Sequence changes in a minibinder against a DUF6596 domain-containing protein

The target was a bacterial DUF6596 domain-containing protein.

Target sequence: MLLTDARRAARTGPSGELVPMAEQDRSLWRAGDIAEGIDIITAALPRGEVGPYQLQAAIAALHDEAPDYASTDWPQITLLYERLLALADNPVVSLNHAVAVAMSRGPEEGLRLVDLVADRLRDDHRVAAVRAHLLEMLGDDTAARESYRTAAKQAKSLPQQRYLNARAARLD

Starting binder sequence: RIFKAYPDFKNLTEDEAEELLDDFYEFLRQGGTPEEFFREVYEENGLTYEEAKELIFNLLSEYNFEQQF

Backbone model:
Amino acid sequence: MLLTDARRAARTGPSGELVPMAEQDRSLWRAGDIAEGIDIITAALPRGEVGPYQLQAAIAALHDEAPDYASTDWPQITLLYERLLALADNPVVSLNHAVAVAMSRGPEEGLRLVDLVADRLRDDHRVAAVRAHLLEMLGDDTAARESYRTAAKQAKSLPQQRYLNARAARLD
Amino acid sequence: RIFKAYPDFKNLTEDEAEELLDDFYEFLRQGGTPEEFFREVYEENGLTYEEAKELIFNLLSEYNFEQQF
């Protein structure tokens, strides 16, 4: 994808040398180059030519395009999720949308959306994990830690359990 | 050919899931449609077309979930 190539070029200099993140120049990630693939996908949306799979791929591209986590374009990702949900009613997509809303509009709104989907994903560790992340954003470390522990109990793999327990422990 | 046969599509390993998703992204980047990809998965692996759609949709959703944290 052209977006992936644009991000890759910015991570390496004009001669292919590795450029540390602190030295990366956003002008190397020309707004036109980064936006070109997204503009192509976005321009197709009004005509109905972009389906759920292309929308999820565009969201992945927006994550990959960000030079670091803090630079993520959460407002654009939120818009893509809202379009995606209009085409495909899926509780996991709704959970992902809730995170994007939390990052673009605030964690309180994101938590309300998590609660709306929770019954459709009963006992899924991802619900508790998202809730824990959002509570942490709000500064409610006690509730966040408890929700991370709940997610760890629900997780089905040891790597997931270890990750979630480590997140809880960092809040102690 | 961008697919390979997977012996149990309901129990893909993490490596198998990543490989399948990478194949899907590359297929789209080469101008393929999701519907064409699902047909090839069906023909190569004995899934129904609807099982292939659900699998790929869920893999994309899981990837995007993981990118958020």

Nothing here was measured; all structures and outcomes are computed predictions.

Trial 1 made the binder substitutions F38→A/F57→Q, and the variant ranked far lower than the starting design. Both phenylalanines had rested against target Y53, and F57 also reached target N90 and V93. The variant could not be placed reliably, so its contacts are unknown, but losing aromatic packing is a plausible cause. The starting sequence remained the working design.

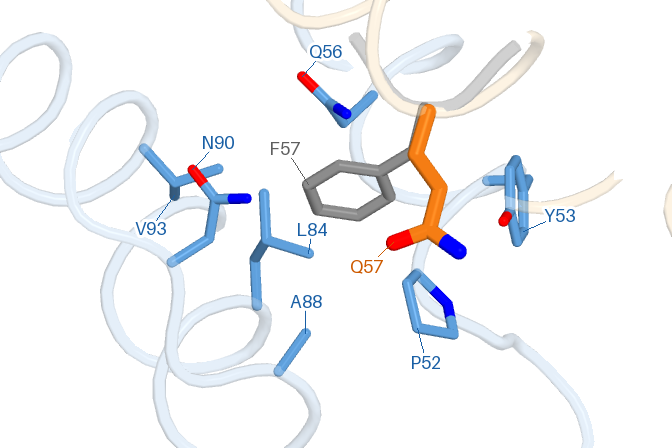
F57→Q overlaid on the earlier pose, with the old side chain gray, the new one orange and target residues including Y53, N90 and V93 blue. In every panel, a dashed line is a polar contact in that particular model; the text counts only contacts that most of the models share.

In trial 2, K53→R/F57→H brought a large predicted loss. Binder K53 had made a backbone hydrogen bond to target Y53, which arginine only grazed. Histidine kept contact with target Y53, Q56 and N90 but lost V93, suggesting that a smaller, polar ring suited this largely hydrophobic site poorly. Either substitution could have been responsible.

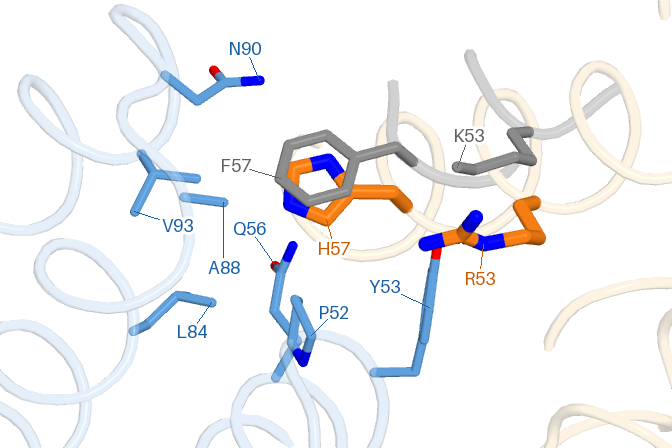
K53→R/F57→H beside target Y53, Q56, N90 and V93.

Trial 3, Y25→F/E62→D, came out ahead in the prediction. Phenylalanine lay against target A57 as tyrosine had, but with no hydroxyl to accommodate near that nonpolar side chain. Binder E62 had scarcely reached target R126, whereas the shorter aspartate formed a salt bridge with it. Either change may have helped, and both entered the working design.

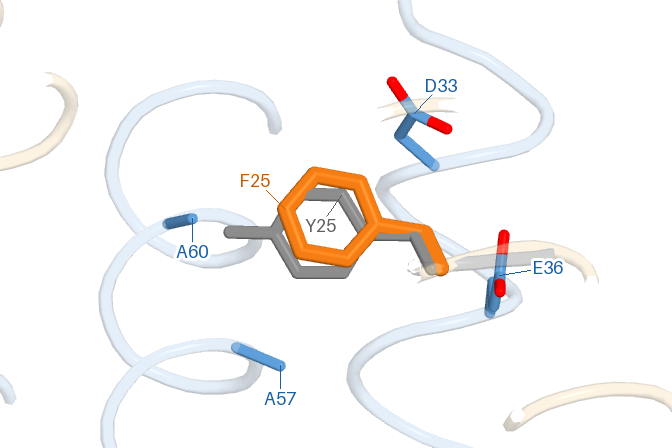
Y25→F near target D33, E36, A57 and A60.

With D62→E/Y63→V in trial 4, predicted binding was reduced. Restoring glutamate broke the salt bridge to target R126. Binder Y63 had packed against target A60 and hydrogen-bonded to D64, while the short, nonpolar valine found no lasting partner. New contacts elsewhere, including a salt bridge from binder R29 to target D39, apparently did not compensate.

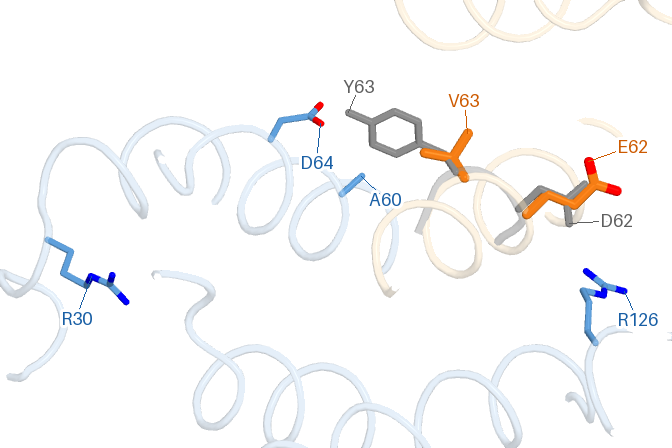
D62→E/Y63→V with target A60, D64 and R126.

Trial 5 introduced E14→Y/F24→S, which was expected to reduce affinity sharply. Binder position 14 went from no stable contact to a glancing one with target R11, while serine gave up the packing of F24 against target Y53. The binder shifted, and its F25 and P34 lost their respective contacts with target A57 and Y53. The F24 ring may therefore have helped seat the binder.

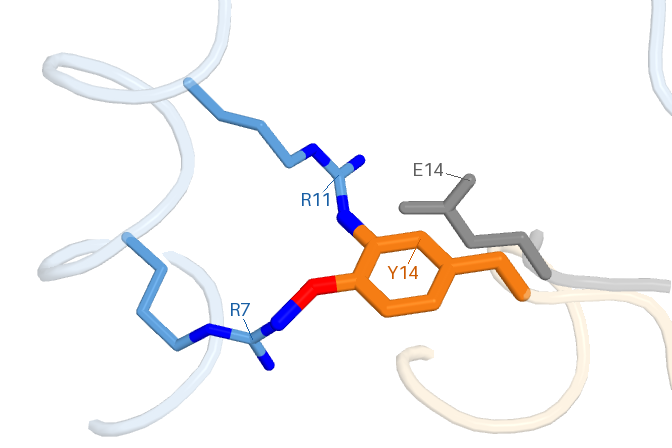
E14→Y near target R7 and R11.

Predicted binding was essentially unchanged by E66→D/F69→I in trial 6. Binder position 66, previously free of the target, only brushed it as aspartate. Isoleucine kept the contact of F69 with target H133 and exchanged V99 for A129 and V130, so another sizeable hydrophobic side chain seemed acceptable there. Neither substitution was kept.

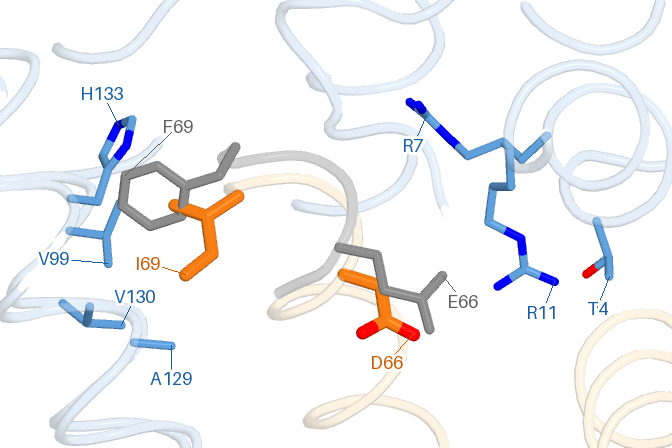
E66→D/F69→I with target R11, V99, A129, V130 and H133.

Trial 7, F38→V/F69→V, came out far behind in the prediction. Valine at binder position 38 no longer reached target Y53. At 69, packing against target V99 and H133 gave way to faint contacts with V130, H133 and Y163. Both positions stayed hydrophobic, which suggests that size or shape mattered at one or both.

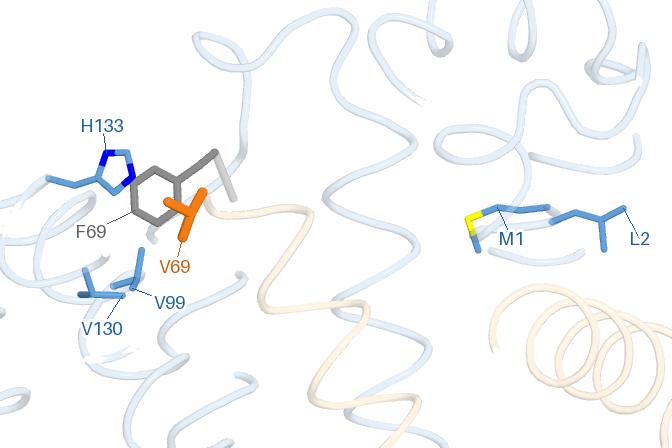
F69→V beside target V99, V130 and H133.

In trial 8, E14→D/F25→L ranked about level with the working design and was not adopted. Neither acid at binder position 14 engaged the target consistently. Leucine took over the packing against target A57, although the pose shifted, implying that a nonpolar side chain could serve at 25 without being aromatic.

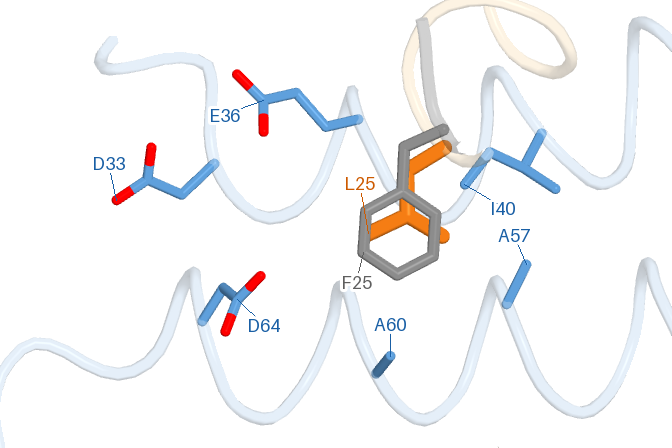
F25→L among target E36, I40, A57 and A60.

Trial 9 tested Q67→K/Q68→L and gave no clear predicted gain or loss. Lysine stayed against target H63 and added a salt bridge to D64. Leucine, like the glutamine before it, packed against target W74, N96 and V99, and it also made a backbone hydrogen bond to Y69. Binder S61, meanwhile, lost its backbone hydrogen bond to target Q56. An added salt bridge need not pay off, since pairing charges costs them some hydration. The working design stayed as it was.

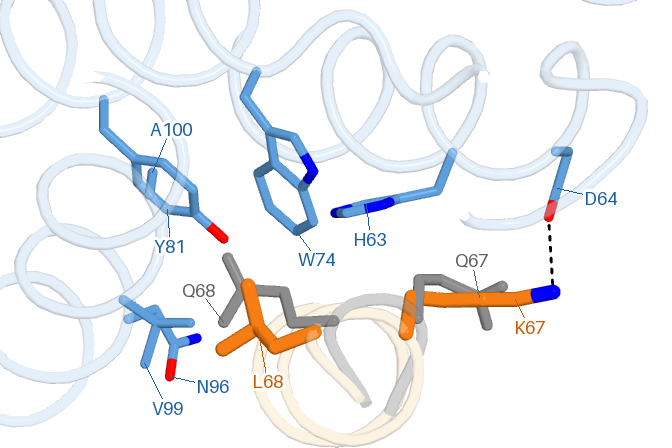
Q67→K/Q68→L with target H63, D64, W74, N96 and V99.

F25→H/Q68→R, in trial 10, ranked much lower. Histidine at binder position 25 lay against target I40 instead of A57. Arginine at 68 kept target V99 but lost W74 and N96, and binder F65 also came away from N96. Added polarity at 25 or a bulky charge at the partly hydrophobic site around 68 could each explain the drop.

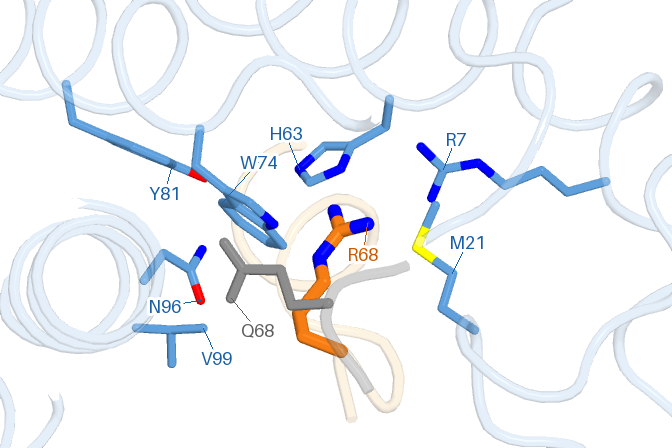
Q68→R near target H63, W74, N96 and V99.

Trial 11 made R29→E/I56→A, and predicted binding was greatly reduced. Binder R29 had lain against target E36, an unfavorable neighbor for glutamate, which merely skimmed target L3. Alanine at 56 kept little of the isoleucine's contact with target Y53, and binder L28 lost target I40. The effects of charge reversal and lost packing could not be separated.

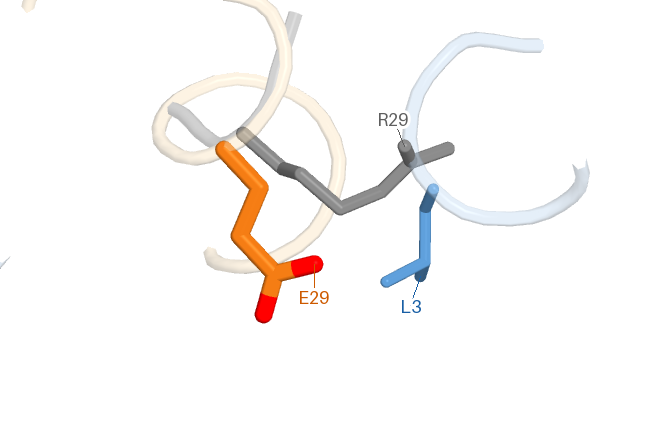
R29→E with target L3.

In trial 12, E66→H/Q67→N was expected to leave affinity about the same and was not carried forward. Histidine made only marginal contact with target Q160, from a position that had lacked a steady partner. Asparagine sat against target H63 as glutamine had, so shortening this amide seemed to matter little.

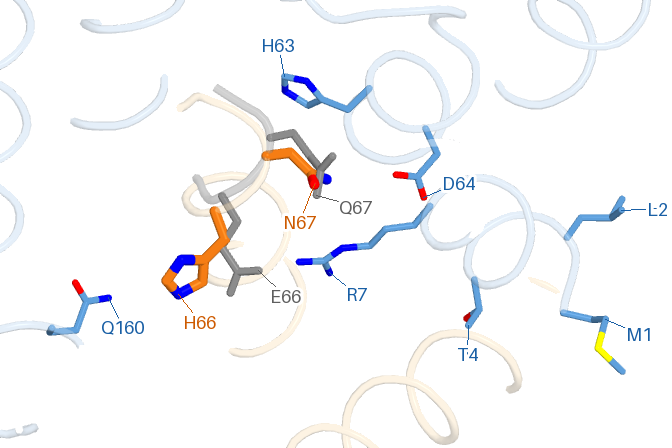
E66→H/Q67→N near target H63, D64 and Q160.

Trial 13, F25→K/I56→D, produced a large predicted loss. The original side chains had packed against target A57 and Y53, respectively. No dependable bound arrangement emerged, leaving no new contacts to inspect. Burying charge is costly, and placing it at these nonpolar contacts was a likely cause.

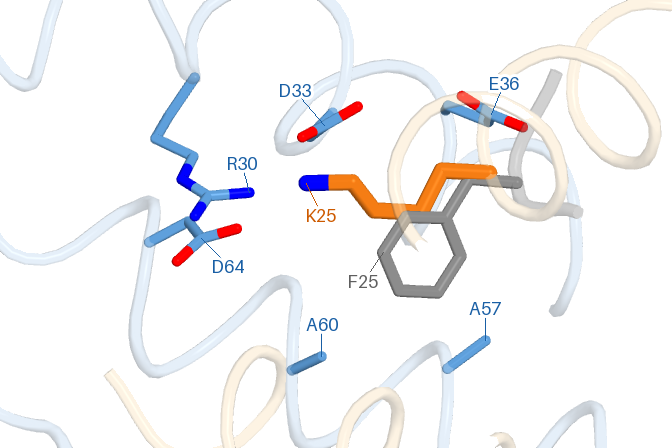
F25→K overlaid on the earlier pose, near target E36, A57 and A60.

With E14→F/F25→Y, trial 14 came out behind in the prediction. Binder position 14 still had no regular partner. Tyrosine at 25 kept target A57 and added E36 and I40, so the contacts alone did not explain the loss. The result agreed with trial 3 in hinting that the hydroxyl was unfavorable, though both trials included a second substitution.

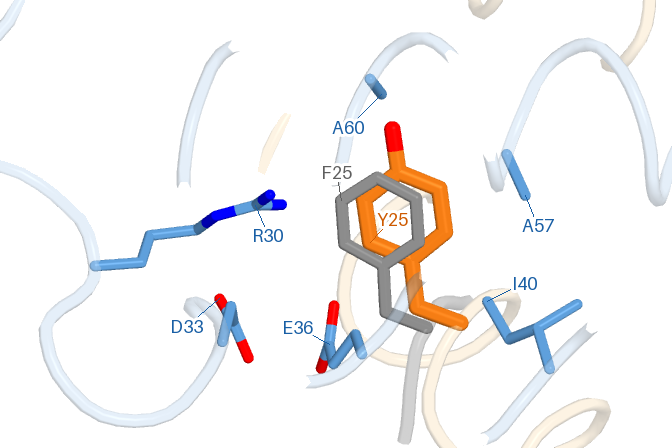
F25→Y among target E36, I40, A57 and A60.

Trial 15 combined I2→F/S61→A, which was expected to enhance affinity. Neither residue at binder position 2 held a contact with the target. Alanine at 61 preserved the serine's backbone hydrogen bonds to target Q56 and N96 and its packing against V92, while binder N58 gained a hydrogen bond to target N90. Alanine favors helices and suits a neighboring valine, which may account for the gain, but a contribution from F2 cannot be excluded. Both substitutions were kept.

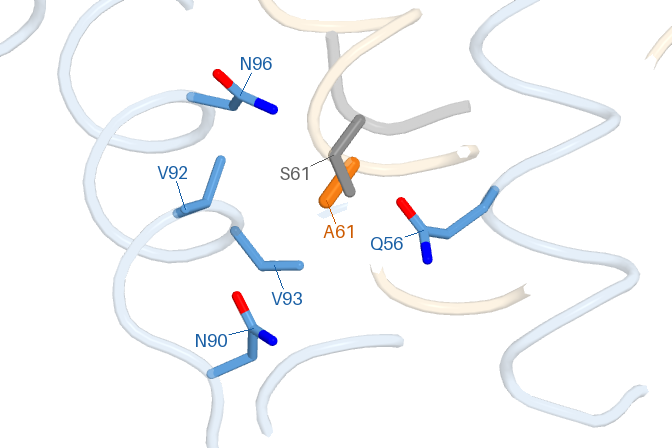
S61→A beside target Q56, N90, V92 and N96.

The best design overall carried I2→F/Y25→F/S61→A/E62→D. It ranked higher than the starting design, and its interface was predicted with confidence.

Final binder sequence: RFFKAYPDFKNLTEDEAEELLDDFFEFLRQGGTPEEFFREVYEENGLTYEEAKELIFNLLADYNFEQQF

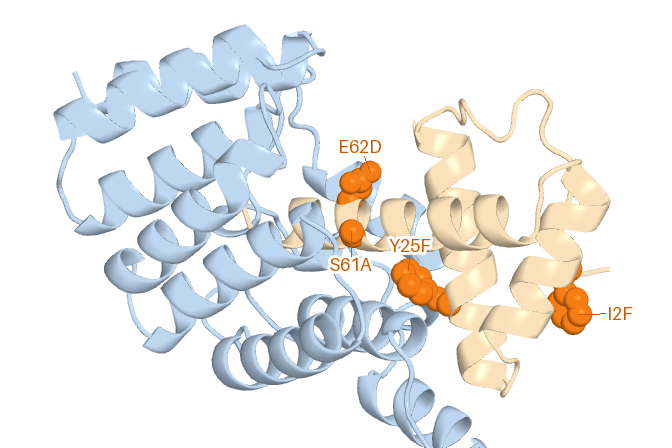
The final complex, with the target pale blue, the binder pale orange and side chains that differ from the start shown as orange spheres.

Above all, the predictions favored a binder that surrounds target Y53 with large hydrophobic side chains. Binder F24, F38, I56 and F57 supplied these from three helices, alongside P34 and L60. Every variant that made one of those four smaller or polar fell far behind, although each also carried another substitution. Against target A57, binder position 25 did best with phenylalanine or leucine, while variants with tyrosine, histidine or lysine ranked lower.

Along the binder's third helix and tail, the favored design had a small alanine at 61 against target V92, aspartate at 62 paired with target R126, and tyrosine at 63 over target A60. Glutamine or leucine fitted at 68 beside target W74, and phenylalanine or isoleucine at 69 beside target H133. Binder positions 66 and 67 accepted the polar replacements tried, without predicted benefit. The predictions argued for caution with arginine at 68, glutamate at 29 and valine at 63 or 69, and most strongly against trimming the hydrophobic cluster around target Y53 or placing charge within it.